Student: What is the starting design, and how does it sit?

Tutor: It is a nanobody against clathrin coat assembly protein ap19 from Vairimorpha. All structures and binding effects here are computational predictions, not measurements.

Student: These are the sequences, each numbered sequentially along its chain.

Target: MINKLLVFTENKETRIVRTYADTYTDDEIKEIILLEKDSNIIGDIIFKKFDDIYFCLVVKNENELYALGLINTLVETLNYKFPNLTDINFVYQFKEIYDIIDSMFVGGYVIQ

Nanobody: EVQLVESGGGLVQAGGSLRLSCVASGITLAGGRMAWYRQPPGNERDWVATIIDDKIAYADSVKGRFTVSRDNAKNTLYLQMNSLEPEDTATYYCWDNNKRIWGQGTLVTVSS

Folding the sequences together gives this model.
């Protein structure tokens, strides 16, 4: 189960947030991730950096490698929709990005 | 049964210090993932600090004033609060990430 999806910039600016269950705050996640930038897994916080943008999933009872795979799938889906995906897409096309995210996750459950 | 009990709250003048304790039973704190949160009167619960293994992340509002430590022999998490401000007035909660349980809270009141 996915408790939270957070996408934020290296400058700590939130771009995308979906909270499906009570869990870490946005600021908590950002500060934890920025302490261990070279990791992809800190407890139930699973994250990966693409350029200057962090993609984060907070999970409950999920395999960490599976969660990393979900991040990769999300990024690949976004790159297909927005070739050469950059921060500009998150700022100006966030509605389309939320639509894609909501097609992948409903109530914290992954949709096949 | 896993239980967290906070203590050490009270009334203190601005500029003062308090040390909060969170005693755990039914779980070992050594290497655990724990956090301090606070709920100001009439407001939402705010993140204060998180400890994961030997790493500690702090909210910007408390950096340099608050310090988290852990005493494994006493199975106790501490929050040392210095240079207290009226804005620090809140009920402070200890939280265990693994069991996803809260303590009952301890009230801190900072008067000007």
């Amino acid at each position: 189960m996915i408790n939270k999806l957070l996408v934020f910039t290296e400058n700590k600016e939130t771009r995308i947030v979906r909270t499906y269950a009570d869990t870490y705050t946005d600021d908590e996640i950002k500060e934890i991730i920025l302490l261990e930038k070279d990791s992809n897994i800190i407890g139930d916080i699973i994250f990966k950096k693409f350029d200057d943008i962090y993609f984060c999933l907070v999970v409950k009872n999920e395999n960490e490698l599976y969660a990393l795979g979900l991040i990769n799938t999300l990024v690949e889906t976004l790159n297909y929709k927005f070739p050469n995906l950059t921060d500009i897409n998150f700022v100006y096309q966030f509605k389309e990005i939320y639509d894609i995210i909501d097609s992948m996750f409903v109530g914290g459950y992954v949709i096949q | 049964e896993v239980q967290l009990v906070e203590s050490g709250g009270g009334l203190v003048q601005a500029g003062g210090s308090l040390r909060l304790s969170c005693v755990a039973s039914g779980i070992t704190l050594a290497g655990g993932r724990m956090a301090w949160y606070r709920q100001p009167p009439g407001n939402e619960r705010d993140w204060v600090a998180t400890i994961i293994d030997d790493k500690i992340a702090y909210a910007d509002s408390v950096k340099g004033r608050f310090t988290v430590s852990r005493d494994n022999a006493k199975n106790t998490l501490y929050l040392q609060m210095n240079s207290l401000e009226p804005e620090d007035t809140a009920t402070y909660y200890c939280w265990d990430n693994n069991k996803r349980i809260w303590g009952q809270g301890t009230l801190v009141t900072v008067s000007s």

Tutor: The nanobody's framework and CDR2 lie against an acidic target helix. Its Y37, W47 and T50 hydrogen-bond to target E28, while I52 and A57 cover target I32. In CDR3, N97 hydrogen-bonds to target Y24.

Student: What does R100W do in the nanobody's CDR3?

Tutor: It is predicted to impair binding. R100 only grazes target N3, D22, T23 and K60, and with tryptophan the complex has no reliable placement, so the cause is unclear.

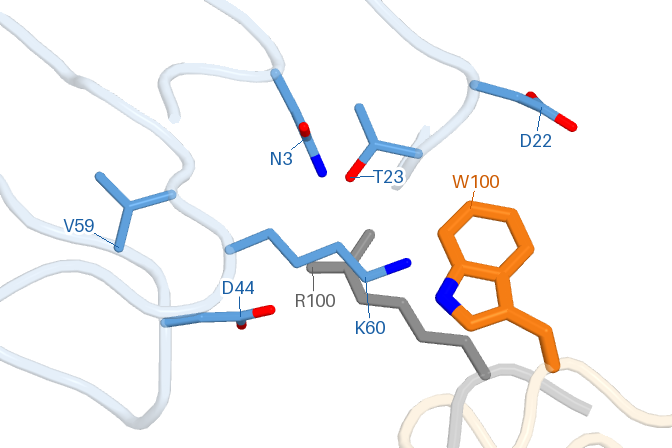
R100W near target N3, D22, T23 and K60, with the old side chain gray, the new one orange and target residues blue. Each close-up shows one of several predicted models, with close polar atoms joined by dashes; some don't hold up in repeat predictions, and the text doesn't count them.

Student: And T50N+W95I+R100Y?

Tutor: This candidate is predicted to bind more weakly. Its pose is uncertain. T50 in CDR2 had a hydrogen bond to lose, whereas W95 in CDR3 had no stable contact, but the substitutions cannot be judged separately.

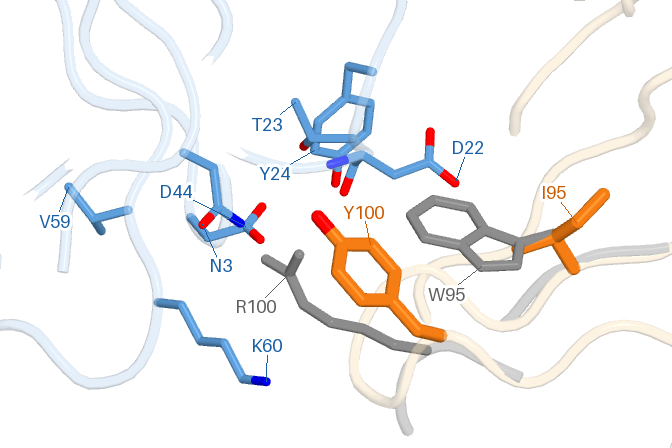
R100Y and W95I, overlaid on the earlier pose near target D22, T23 and Y24.

Student: What about K55I in CDR2?

Tutor: A predicted gain, and it becomes the baseline. Both side chains rest against target E36. Isoleucine may suit the neighbouring hydrophobic L35 and I42, though no new contact shows there. Meanwhile, nanobody R33 takes over from N97 in hydrogen-bonding to target Y24.

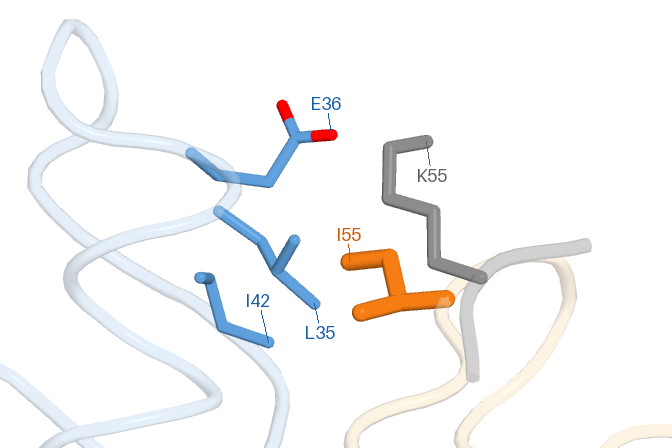
K55I beside target L35, E36 and I42.

Student: How does R100Y fare alone?

Tutor: Predicted affinity is higher, so it is carried forward. The arginine hydrogen-bonded to the target's D22 backbone but sat near the positive K60. Tyrosine lies against that lysine and hydrogen-bonds to target N3, plausibly relieving repulsion. Nanobody N97 also regains its bond to Y24.

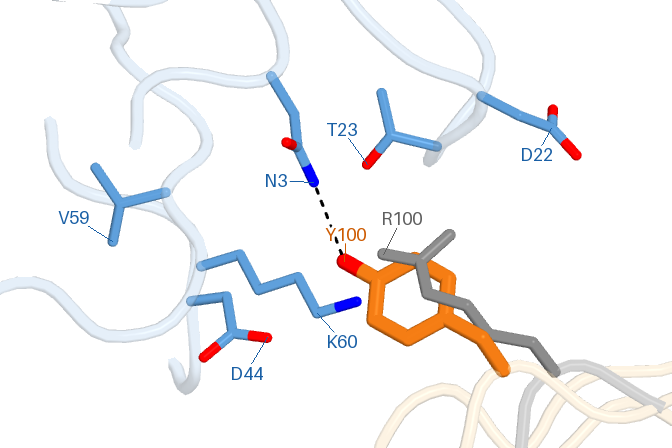
R100Y near target N3, D22 and K60.

Student: Y58R, in CDR2?

Tutor: It is predicted to be deleterious. Either residue merely brushes target E31, so the added charge finds no salt bridge. Nanobody R33 moves from target G43 toward Y24 and E28, but the contacts offer no clear explanation.

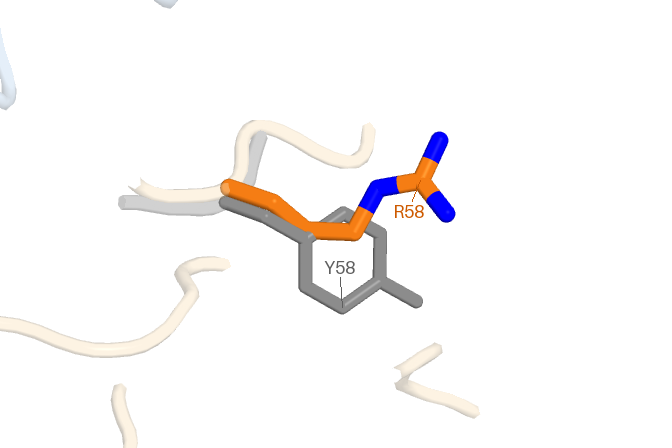
Y58R, with no target residue close enough to draw.

Student: What if I55K restores the lysine?

Tutor: That is a predicted loss. Lysine forms a salt bridge with target E36 but gives up isoleucine's contact with I42, and nanobody A57 leaves target I32. Hydrophobic coverage seems worth more here than a charge pair.

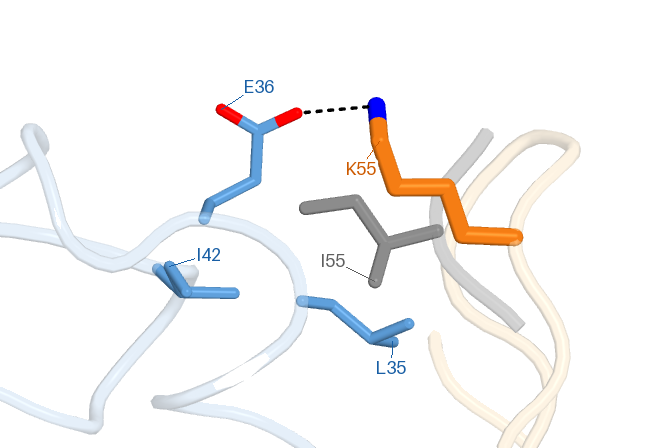
I55K beside target L35, E36 and I42.

Student: What happens with R33Y in CDR1?

Tutor: Predicted affinity is far lower. R33 lies against target G43 and forms a salt bridge with D44. Tyrosine cannot supply that charge, which may be why no dependable pose emerges.

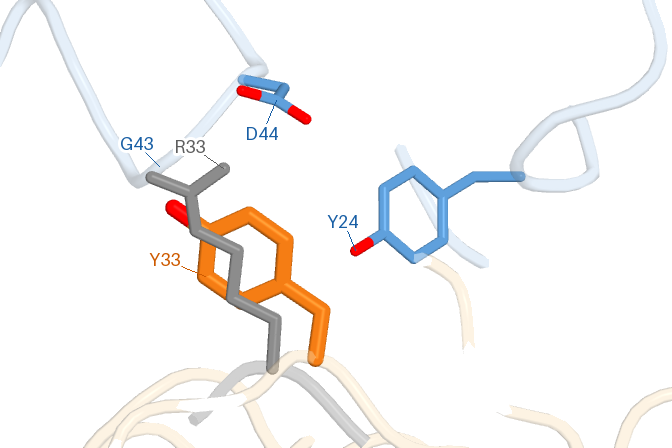
R33Y near target Y24, G43 and D44.

Student: And R33K+T50P+Y100I?

Tutor: A large predicted loss, with the pose unresolved. Lysine keeps the charge with less reach, while proline and isoleucine lack the hydroxyls that bonded to target E28 and N3. Any of these could contribute.

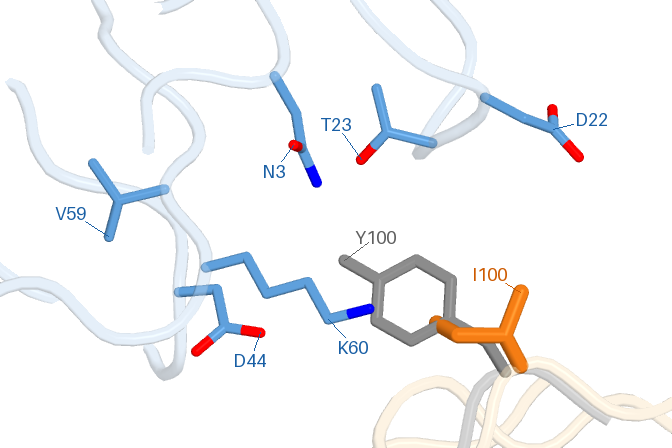
Y100I, overlaid on the earlier pose near target N3, D22 and K60.

Student: What does Y100K do?

Tutor: It is predicted to be neutral, and the baseline keeps tyrosine. Lysine drops the contacts with target N3 and K60 and makes no lasting replacement, so those contacts appear dispensable. Nanobody R33 gains a salt bridge to target E28, perhaps compensating.

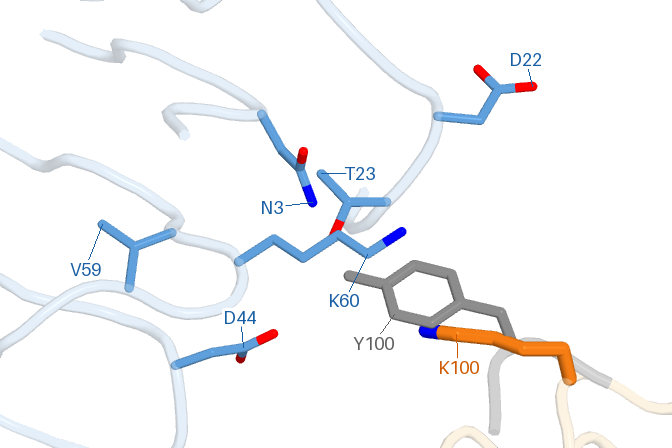
Y100K near target N3, D22 and K60.

Student: How about I52L in CDR2?

Tutor: It is predicted to bind more weakly. Isoleucine nestles among target Y24, I32 and I42, whereas leucine only skims I42, and nanobody T50 loses I32 too. The two are equally large, so the position of the branch probably determines the fit.

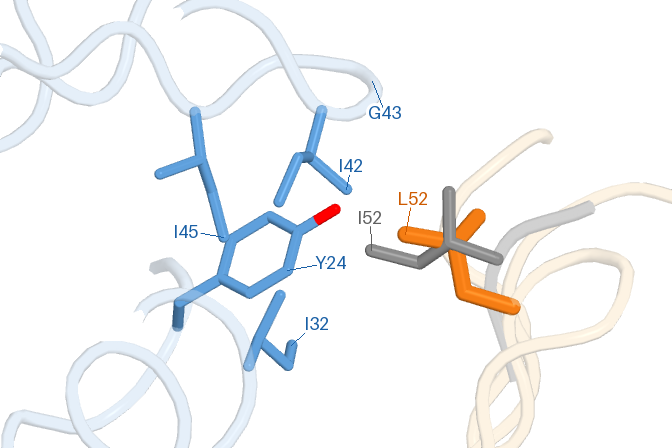
I52L among target Y24, I32 and I42.

Student: And R33T?

Tutor: It is predicted to impair binding severely. Threonine touches target Y24 but loses G43 and the D44 salt bridge. The pose shifts, and nanobody I55 leaves target I42. Together with R33Y, this suggests that a long, positive side chain anchors this edge.

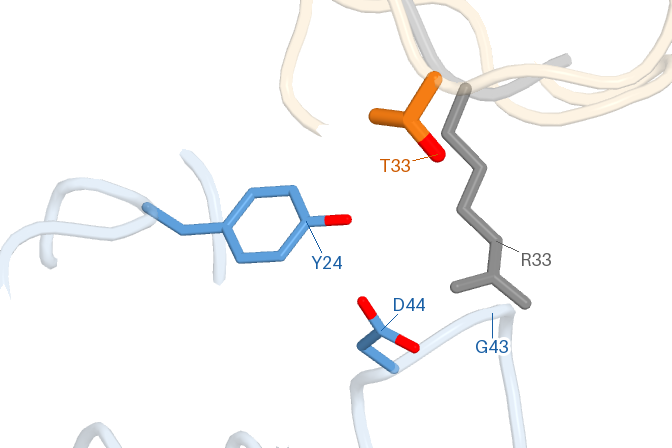
R33T near target Y24, G43 and D44.

Student: What comes of A30G+G31T+W95R?

Tutor: A large predicted gain, and all three enter the baseline. The CDR1 positions 30 and 31 make no persistent contact before or after. W95 rested against target T23, while arginine hydrogen-bonds to that residue's backbone and forms a salt bridge with D22. Nanobody Y100 also bonds to T23, although N97 loses its bond to Y24. R95 looks the likeliest contributor, but this candidate does not isolate it.

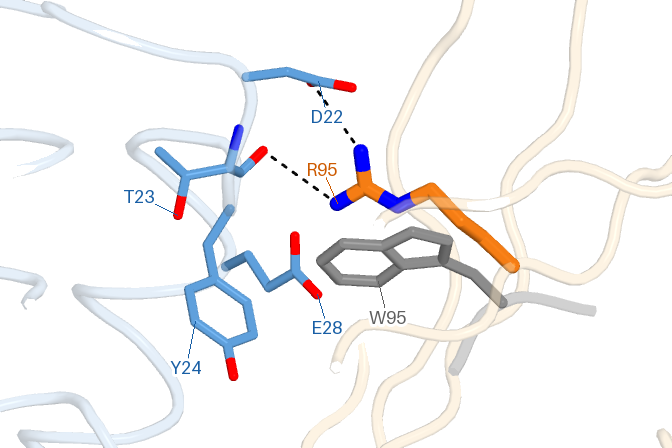
W95R near target D22, T23, Y24 and E28.

Student: What about Y58T+R95E+Y100R?

Tutor: This one is predicted to bind far more weakly. Position 58 still hardly reaches target E31. E95 loses both D22 and T23, as might be expected of an acid near an acid. R100 picks up a salt bridge to D22, but nanobody R33 loses its own to D44. No single substitution can take the blame.

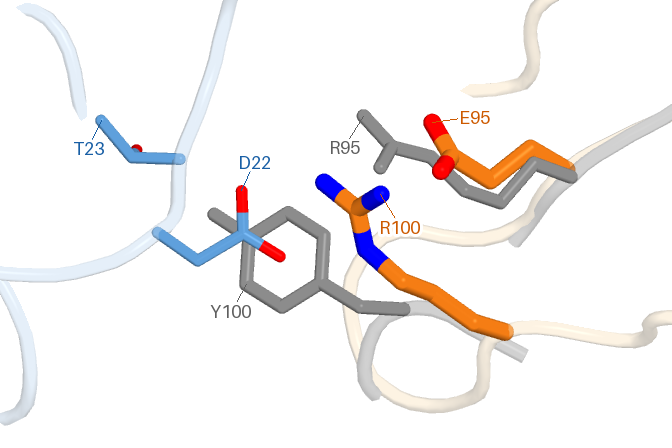
Y100R and R95E near target D22 and T23, with the old binder overlaid on the new pose.

Student: And T50K+I55W+N97Y?

Tutor: Predicted affinity drops sharply, and no trustworthy pose remains. The original residues touched target E28, I32, E36, I42 and Y24. Every replacement is larger, so crowding is plausible, though unproven.

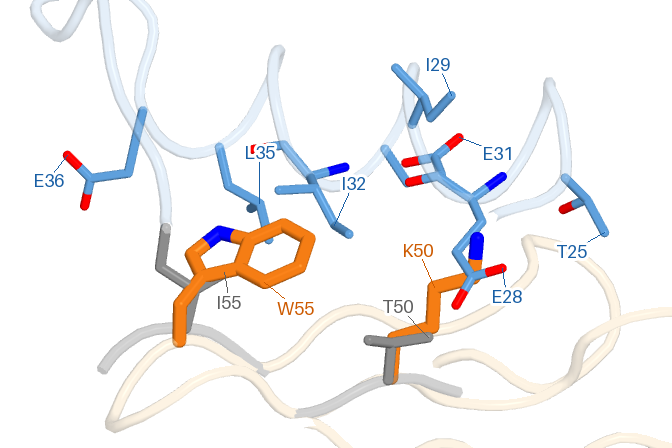
I55W and T50K, overlaid on the earlier pose near target E28, I32 and E36.

Student: What does R95H do?

Tutor: It is predicted to be deleterious. Histidine, shorter and mostly uncharged, holds neither target D22 nor the T23 backbone, and nanobody Y100 loses its bond to T23. This single substitution supports a role for arginine itself.

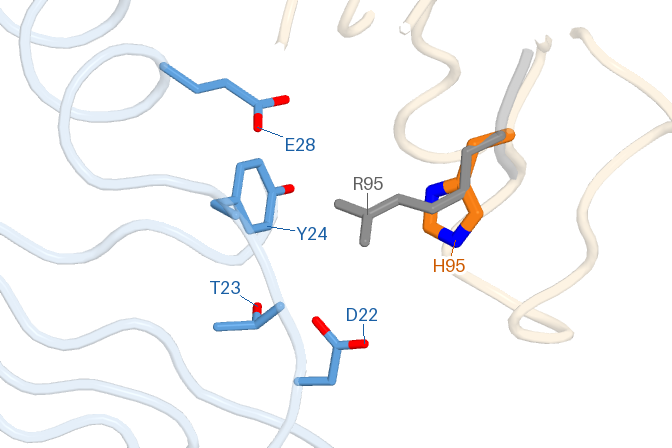
R95H near target D22, T23 and Y24.

Student: And Y100R alone?

Tutor: A predicted loss. Arginine hydrogen-bonds to target N3 and the D22 backbone, but tyrosine's fit against D22 and T23 disappears, as does nanobody R95's bond to T23. Tyrosine may help steady the loop contacts around R95.

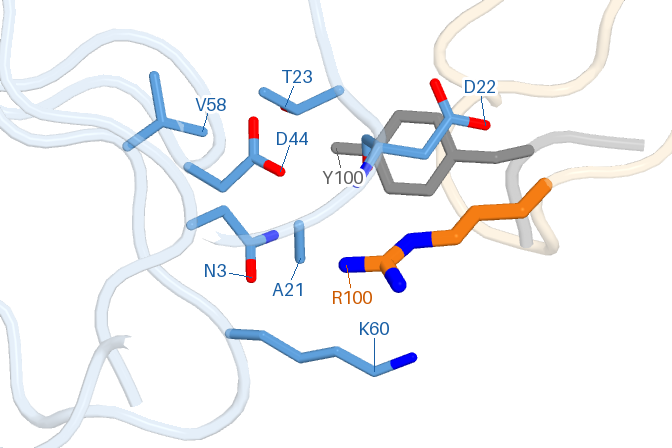
Y100R near target N3, D22, T23 and K60.

Student: Which design comes out best overall?

Tutor: The one carrying A30G+G31T+K55I+W95R+R100Y. It is predicted to bind far more tightly than the start, with a confidently modelled interface.

Its sequence is: EVQLVESGGGLVQAGGSLRLSCVASGITLGTGRMAWYRQPPGNERDWVATIIDDIIAYADSVKGRFTVSRDNAKNTLYLQMNSLEPEDTATYYCRDNNKYIWGQGTLVTVSS

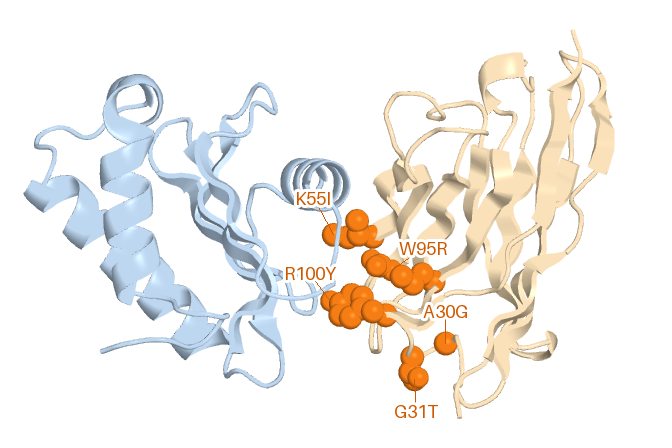
The final complex, with the target pale blue, the binder pale orange and side chains that differ from the start as orange spheres.

Student: So what does this target want from a binder?

Tutor: The predictions favor a closely fitted hydrophobic centre flanked by arginines. The binder's I52 and I55 cover the target patch formed by Y24, I32 and I42, while R33 pairs with target D44 and R95 with D22. Tyrosine is preferred to arginine at binder position 100, beside target T23, although lysine looks neutral before R95 arrives. The binder's Y37, W47 and T50 hold the helix around target E28, and K63 pairs with E31, though none is tested alone.

The predictions argue against tyrosine or threonine at binder position 33, leucine at 52, lysine at 55, arginine at 58, histidine at 95 and tryptophan at 100. Even on this acidic surface, positive charge seems useful only where it reaches a partner without sacrificing hydrophobic fit.